Minibinder designs against a Paludibacter alpha-ribazole phosphatase

Target sequence: MKQTVVRHTKVDVPAGICYGVTDVPLAKSAPDEIARITRELQKEQFDAVFTSPLSRCRVLAEAIRPAQELIIDHRLLELNFGDWEMVPWQQIYDQEYGKKWFDDYIHLSCPNGQSYMDMANELKSFINELQQQNYDHVLIVAHAGIIRVLMSLTHQRNPLEIFDIQVSFGGIFTFNI

Starting binder sequence: MRKKFSKEELKELEEILKEFKQRIILIFFQVDQNGGEDEETQKIMRKIFKELYEIYKEGKKIIKELKR

In silico complex, binder last:
């Protein structure tokens, strides 16, 4: 099964603000970014289209394939940063627990949120169910964290490689299972 | 002739490297989530970030050798 995975386009959030599961609005550049992505994928055939529930992903998924049913799956959400949602990253860093989290975000959960291991386990569940379907090629519209975890699962990469993996806004990635 | 570091000096070096890593991770999240920068600036920042991480990895190797 071939998976084409796309990160949502740029968002309208002030610089330095943490967000994950908060449904933030798209940037003014979104129509142009969406048009570029749609052109890049126009010749592809998708048996199914999956998307994160958040509007920044749903809007892109619908634009890529407007005549296809969207399958919304919560396991495609970005990391839940919990109490840190919409808090400046600098303010998180200034917290004692924030520094601890920066040392081990794989295993430590954000306060009232997730660890990257929690997110990886949810994504594994989604992939296991997906592999039981008779799809040849699927489109998945999701977030940078999801794409990085997919890369770790498929390439067995070091957990500290989160920032060694470049995932641009509107980036398109291919995985084979 | 390699200089021998005291236990206290090695601990201080480890704390400096730990803070360096924490700041690299902070910068990573700030850059990764920032949709307001143009594409060239984003590309440059990601390249700088990658180089900073390589420096961190080398520092870990050096401290491990000094503890021998």
């Amino acid at each position: 099964m071939k998976q084409t995975v796309v990160r949502h386009t740029k968002v309208d959030v002030p610089a330095g603000i943490c967000y994950g599961v908060t449904d933030v609005p798209l940037a003014k550049s979104a129509p142009d970014e969406i048009a570029r992505i749609t052109r890049e994928l126009q010749k592809e055939q998708f048996d199914a289209v999956f998307t994160s529930p958040l509007s920044r992903c749903r809007v892109l998924a619908e634009a890529i394939r407007p005549a296809q049913e969207l399958i919304i799956d919560h396991r495609l959400l970005e990391l839940n940063f919990g109490d840190w949602e919409m808090v400046p990253w600098q303010q998180i860093y200034d917290q004692e627990y924030g520094k601890k989290w920066f040392d081990d975000y794989i295993h430590l959960s954000c306060p009232n949120g997730q660890s990257y291991m929690d997110m990886a386990n949810e994504l594994k569940s989604f992939i296991n169910e997906l592999q039981q379907q008779n799809y040849d090629h699927v489109l998945i519209v999701a977030h940078a964290g999801i794409i990085r975890v997919l890369m770790s699962l498929t390439h067995q990469r070091n957990p500290l490689e989160i920032f060694d993996i470049q995932v641009s806004f509107g980036g398109i990635f291919t995985f084979n299972i | 002739m390699r200089k021998k570091f005291s236990k206290e000096e090695l601990k201080e070096l480890e704390e400096i490297l730990k803070e360096f890593k924490q700041r690299i991770i902070l910068i990573f999240f700030q850059v990764d989530q920032n949709g307001g920068e143009d594409e060239e600036t984003q590309k440059i920042m990601r390249k700088i970030f990658k180089e900073l991480y390589e420096i961190y990895k080398e520092g870990k190797k050096i401290i491990k050798e000094l503890k021998r």

The binder has 68 residues, with two helices joined by a loop. Its first helix lies across an aromatic patch on the phosphatase (Trp89, Tyr93, Trp101, Phe102), with target Asp103 at one end and target Arg7 and Arg148 at the other. The second helix meets target Leu160, Phe163 and Gln166. All structures and binding outcomes here come from computational prediction, not from measurement.

Each design is compared with the parent sequence, meaning the best one so far. Replacements are always in the binder, and the residues they contact belong to the target.

1. The first design combines p.Asp32Leu, p.Arg46Asn and p.Tyr53Asn. Asp32 in helix 1 forms salt bridges with target Arg7 and Arg148, while in helix 2 Arg46 hydrogen bonds to Gln166 and Tyr53 rests against Leu160 and Phe163. The result is expected to be a weaker binder. Leu32 finds no lasting partner, Asn46 loses the hydrogen bond, and Asn53 no longer reaches Leu160. Leucine probably suits the arginine pair poorly, though any of these losses could contribute.

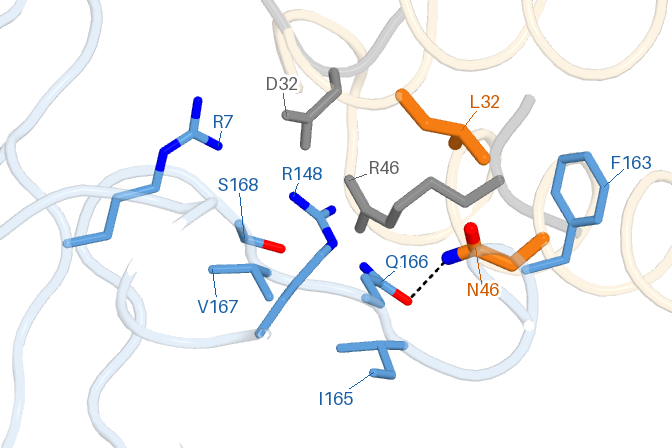
Replacements p.Arg46Asn and p.Asp32Leu near target Arg7, Arg148 and Gln166, with old side chains gray, new ones orange and target residues blue. Throughout, dashed lines are the polar contacts of just the one model drawn; a bond that most other predictions lack is treated as absent in the text.

2. Next come p.Gln22Ile, p.Asp32Glu and p.Glu39Asp. Gln22 in helix 1 lies against Lys99 and Phe102 and hydrogen bonds to Asp103, Asp32 pairs with both arginines, and Glu39 has no steady contact. The modelled interface improves, and all three replacements enter the parent sequence. Ile22 trades the hydrogen bond for contact with Tyr93. Glu32 keeps the Arg148 bridge, loses the one to target Arg7 and reaches Ala144, while Asp39 stays off the interface. Better nonpolar coverage is a plausible reason, but no replacement is isolated.

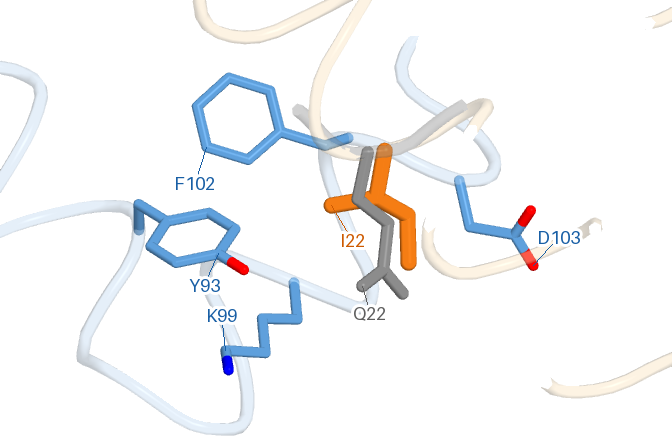
Replacement p.Gln22Ile beside target Tyr93, Lys99, Phe102 and Asp103.

3. This design carries p.Lys18His, p.Phe29Ile and p.Gly35Phe. In helix 1, Lys18 forms a salt bridge with Asp103, and Phe29 sits among Trp89, Trp101, Phe102, Tyr116 and Leu160. Loop residue Gly35 only grazes the target. The combination is predicted to impair binding. Ile29 retains just Trp89, and Phe35 adds little. His18 hydrogen bonds to Asp103, but both its former salt bridge and that of binder Lys21 disappear, so lost charge pairing may matter as much as the lost ring.

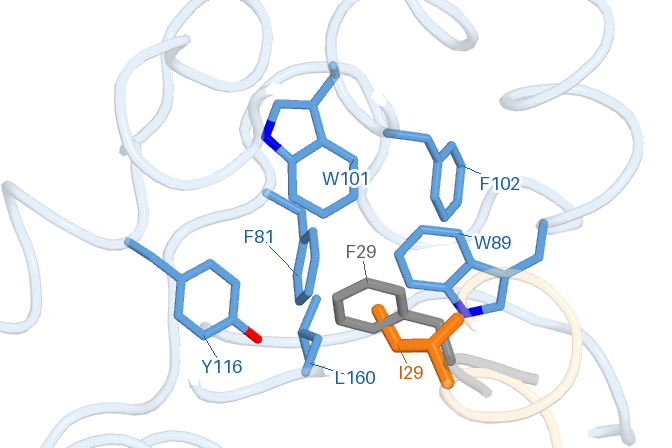
Replacement p.Phe29Ile among target Trp89, Trp101, Phe102 and Tyr116.

4. Here the replacements are p.Leu26Phe and p.Glu37Leu. Leu26 in helix 1 contacts Trp89, Tyr93 and Phe102, and Glu37 in the loop brushes target Lys10. The pair is computed to be favorable, and both are carried forward. Phe26 keeps those aromatic neighbors and adds Gln90, whereas Leu37 makes no steady contact. Fuller coverage of the aromatic patch seems the likelier cause, although an effect through the loop remains possible.

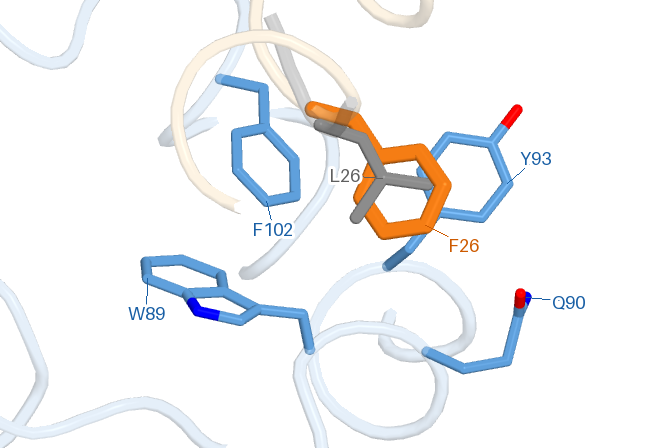
Replacement p.Leu26Phe with target Trp89, Gln90, Tyr93 and Phe102.

5. With p.Asp38Ser and p.Gln42Leu, the design alters a loop residue that has no regular partner and a helix 2 residue that skims Gln166. Predicted binding is about the same, so the parent sequence stays. Leu42 settles against Gln166, but binder Arg46 loses Phe163, perhaps offsetting the gain.

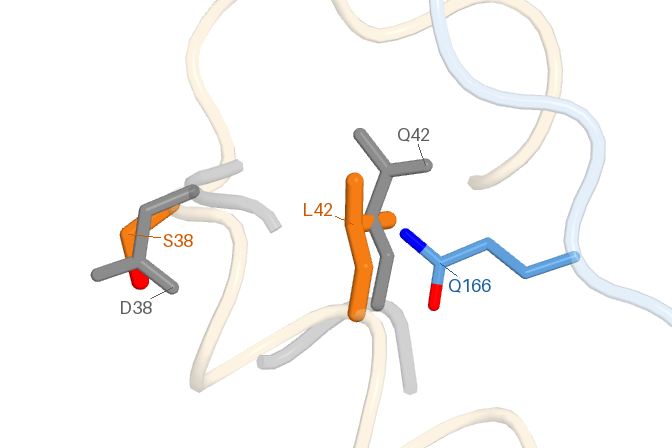
Replacements p.Gln42Leu and p.Asp38Ser, shown with target Gln166.

6. Now p.Gln30Thr is paired with p.Leu66Ala. Gln30 in helix 1 leans on Trp89, and Leu66, late in helix 2, is off the interface. The pair is predicted to be tolerated, without a gain. Thr30 makes only glancing contact with target Gly16 and Trp89, suggesting that the glutamine contributes little.

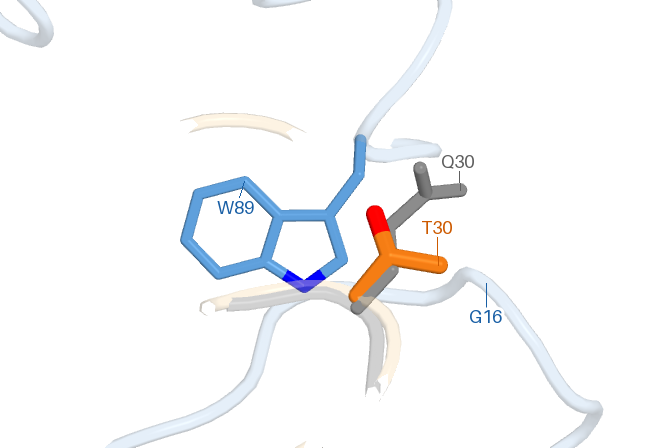
Replacement p.Gln30Thr near target Gly16 and Trp89.

7. The replacements p.Lys21Glu and p.Lys43Leu remove one lysine from each helix. Lys21 forms a salt bridge with Asp103 and hydrogen bonds to its backbone, while Lys43 bonds to Gln166 through its own backbone. The modelled interface deteriorates. Leu43 preserves its bond and adds packing against Gln166, but Glu21 puts a negative charge beside Asp103. Turning attraction into repulsion is the probable cause.

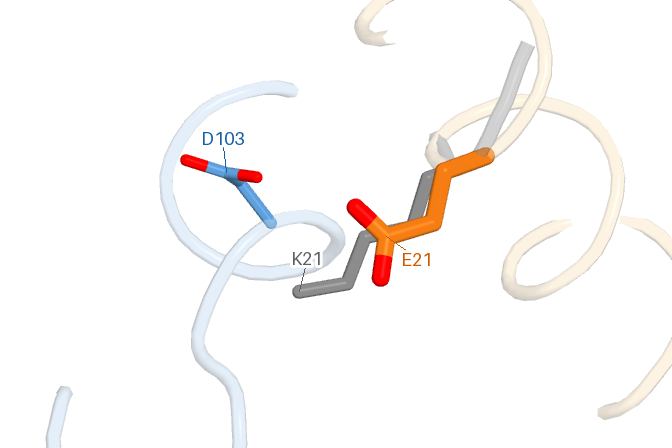
Replacement p.Lys21Glu next to target Asp103.

8. This time p.Gln30Thr accompanies p.Lys57Leu. In the parent sequence Gln30 touches Trp89, and Lys57 in helix 2 touches Leu160. No real change in binding is predicted, and neither is kept. Thr30 again sits loosely, and Leu57 retains Leu160, apparently doing no more than the hydrocarbon stem of lysine already does.

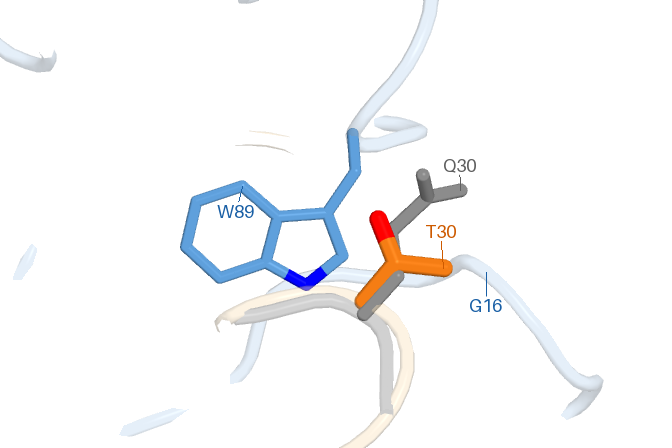
Replacement p.Gln30Thr alongside target Trp89 and Gly16.

9. Two interface residues change with p.Ile22Met and p.Tyr53Leu. Ile22 contacts Tyr93, Lys99, Phe102 and Asp103, and Tyr53 spans Leu160 and Phe163. The design is computed to be neutral, leaving the parent sequence in place. Met22 lets go of Tyr93 and Leu53 of Phe163, while binder Ile24 and Ile25 pick up Phe163 and Leu160, respectively. Nonpolar contacts seem able to redistribute here.

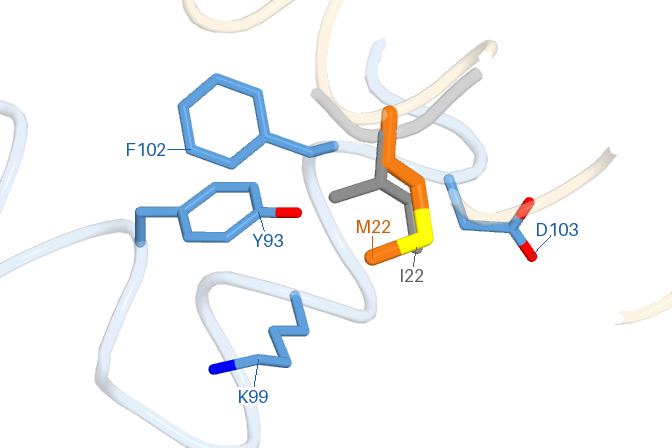
Replacement p.Ile22Met facing target Tyr93, Lys99, Phe102 and Asp103.

10. In this design p.Phe26His joins p.Glu32Asp, which restores the starting residue. Phe26 covers the aromatic patch, and Glu32 contacts target Arg7, Ala144 and Arg148. Binding is expected to stay about level, so neither is adopted. His26 keeps the same neighbors and hydrogen bonds to the Trp89 backbone, while Asp32 exchanges Ala144 for a salt bridge with target Arg7. A polar ring can apparently cover this surface too.

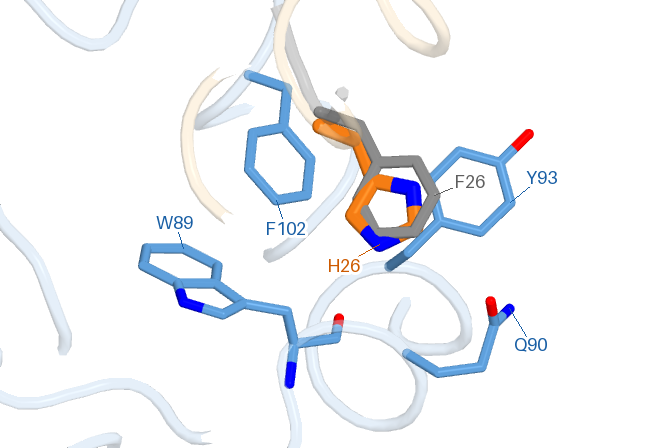
Replacement p.Phe26His against target Trp89, Gln90, Tyr93 and Phe102.

11. The next set is p.Arg23Lys, p.Asn34Ser and p.Arg46Trp. Arg23 in helix 1 hydrogen bonds to Tyr93, loop residue Asn34 hardly meets the target, and Arg46 lies along Phe163, Asp164 and Gln166, near the like-charged Arg148. The modelled interface holds steady, and the parent sequence remains. Trp46 removes that charge and contacts Phe163, Ile165 and Gln166. However, Lys23 loses the hydrogen bond and binder Lys21 and Lys50 lose their salt bridges, so gains and losses may cancel.

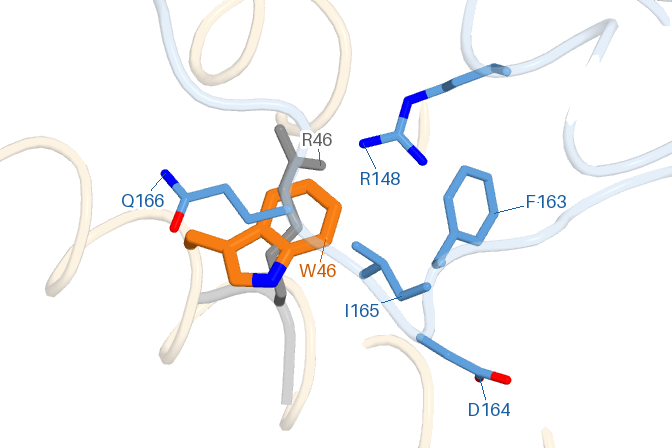
Replacement p.Arg46Trp near target Arg148, Phe163, Ile165 and Gln166.

12. Three polar residues turn nonpolar with p.Lys18Leu, p.Gln33Val and p.Gln42Phe. Lys18 pairs with Asp103, Gln33 at the end of helix 1 hydrogen bonds to Trp89 and the backbone of target Tyr19, and Gln42 skims Gln166. Together they are predicted to be damaging. Leu18 cannot form the salt bridge, Val33 loses the hydrogen bonds, and binder Ile22 and Ile25 slip off Phe102. New packing by Phe42 along target Asp164 to Gln166 apparently fails to compensate.

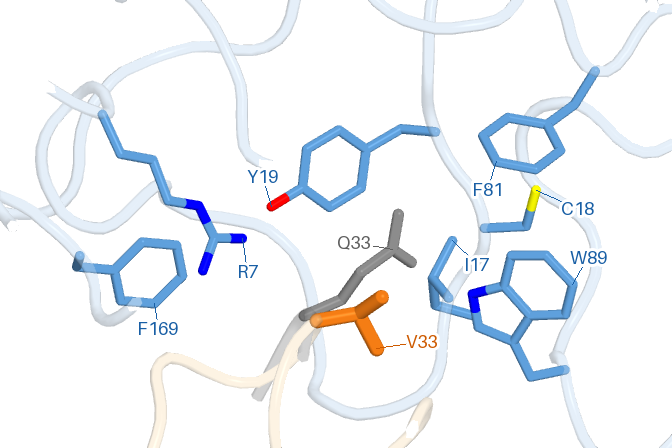
Replacement p.Gln33Val near target Arg7, Tyr19, Trp89 and Phe169.

13. Here p.Phe26Met and p.Phe49Leu come with a charge reversal, p.Glu32Lys. Phe26 lies on the aromatic patch, Phe49 in helix 2 touches Phe163, and Glu32 forms a salt bridge with Arg148. The computed outcome is essentially unchanged, and none is retained. Met26 holds Tyr93 and Phe102, and Leu49 holds Phe163. Lys32 keeps Ala144 and the backbone bond to target Arg7, and gains a hydrogen bond to Tyr116. This suggests that polar contact matters more at 32 than a particular charge.

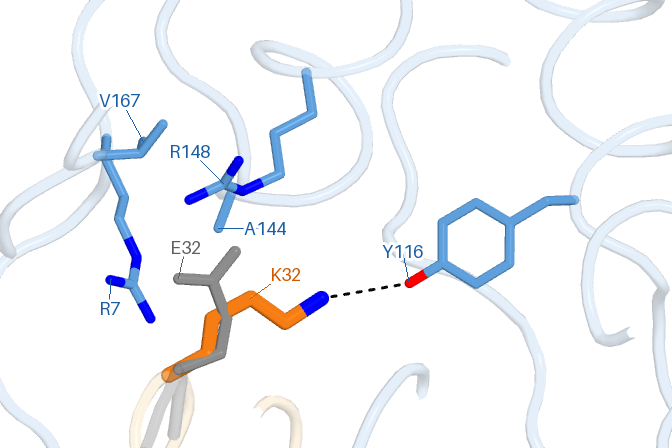
Replacement p.Glu32Lys among target Arg7, Tyr116, Ala144 and Arg148.

14. This design introduces p.Phe28Trp, p.Phe29Ala and p.Arg46His. In helix 1, Phe28 contacts Arg148 and Phe163, and Phe29 contacts Trp89, Trp101, Phe102 and Tyr105. Arg46 sits near Arg148. The set is predicted to be tolerated but does not displace the parent sequence. Ala29 retains only Trp89, while Trp28 adds Ile162 and His46 hydrogen bonds to the backbone of Phe163 and Gln166. These gains may offset the missing ring, or Phe29 may matter less than its contacts suggest.

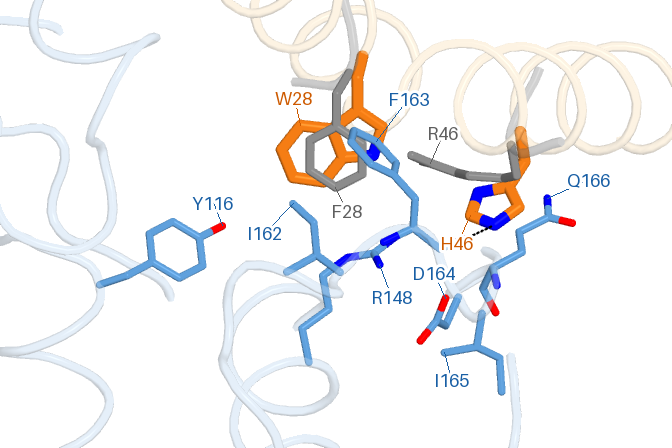
Replacements p.Arg46His and p.Phe28Trp with target Arg148, Ile162, Phe163 and Gln166.

15. Next, p.Ile22Phe is combined with p.Lys50Thr. Ile22 sits between Tyr93, Lys99, Phe102 and Asp103, and Lys50 in helix 2 forms a salt bridge with Asp164. This is expected to be a much weaker binder. Phe22 keeps the same neighbors, Thr50 loses the bridge, and binder Lys18 and Phe29 lose some packing. That bridge also disappears in neutral designs, so the contacts do not explain so large a drop. Crowding by the rigid ring is one possibility.

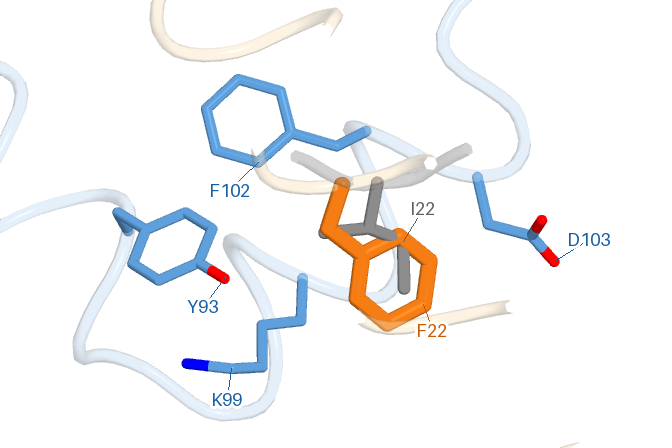
Replacement p.Ile22Phe amid target Tyr93, Lys99, Phe102 and Asp103.

16. This design brings together p.Ile22Met, p.Phe26Gly and p.Tyr53Asn. Ile22 and Phe26 share Tyr93 and Phe102, and Tyr53 covers Leu160 and Phe163. The combination is computed to be strongly unfavorable. Gly26 scarcely reaches Phe102, Met22 loses Tyr93, and Asn53 loses Leu160. Since Met22 is tolerated in design 9, suspicion falls on the other two, especially glycine, which uncovers the aromatic patch and tends to destabilize helices.

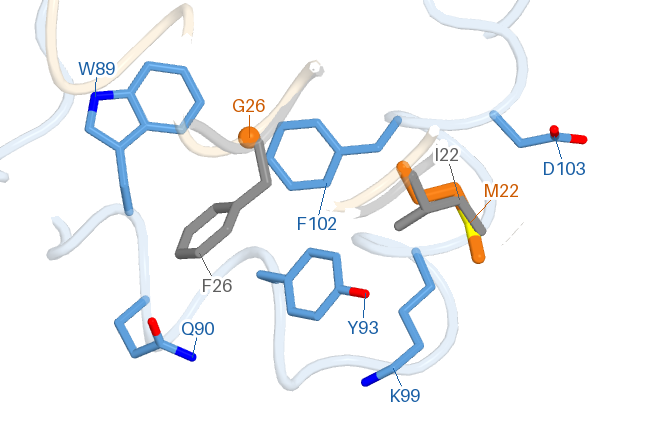
Replacements p.Ile22Met and p.Phe26Gly opposite target Trp89, Tyr93, Phe102 and Asp103.

The best overall is design 4, carrying p.Gln22Ile, p.Leu26Phe, p.Asp32Glu, p.Glu37Leu and p.Glu39Asp. It is predicted to bind better than the starting sequence, and its interface is modelled with confidence.

Final binder sequence: MRKKFSKEELKELEEILKEFKIRIIFIFFQVEQNGGLDDETQKIMRKIFKELYEIYKEGKKIIKELKR

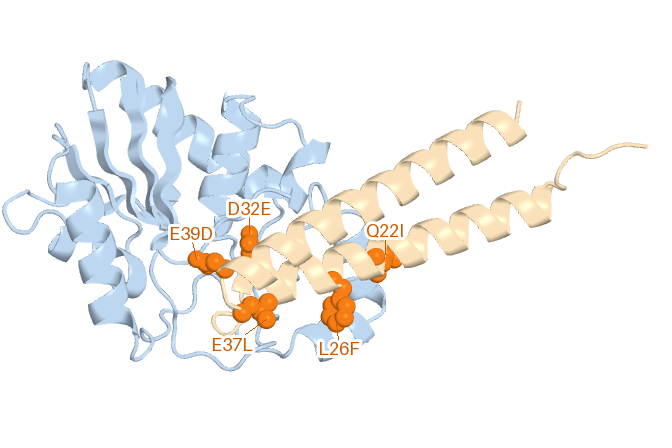
The whole final complex, with the target pale blue, the binder pale orange and side chains that differ from the start shown as orange spheres.

For this target, the predictions favor covering the Trp89, Tyr93 and Phe102 patch from the binder's first helix. That means a flexible or branched nonpolar residue at 22 (Ile or Met) and a substantial side chain at 26 (Phe, His or Met), supported by Ile25, Phe28 and Phe29, although the ring at 29 can go when other changes accompany it. At the edges they favor binder Lys18 and Lys21 facing target Asp103, a polar residue at 32, and Gln33 for its hydrogen bonds. On the second helix, nonpolar bulk at 49 and 53 suits target Phe163 and Leu160, while binder positions 30, 46 and 57 accept alternatives.

The predictions argue against an acid at 21, glycine at 26, asparagine at 53, leucine at 32, valine at 33, loss of Lys18, and Phe22 together with Thr50. Every design changes several residues at once, so each of these preferences is an inference from combinations.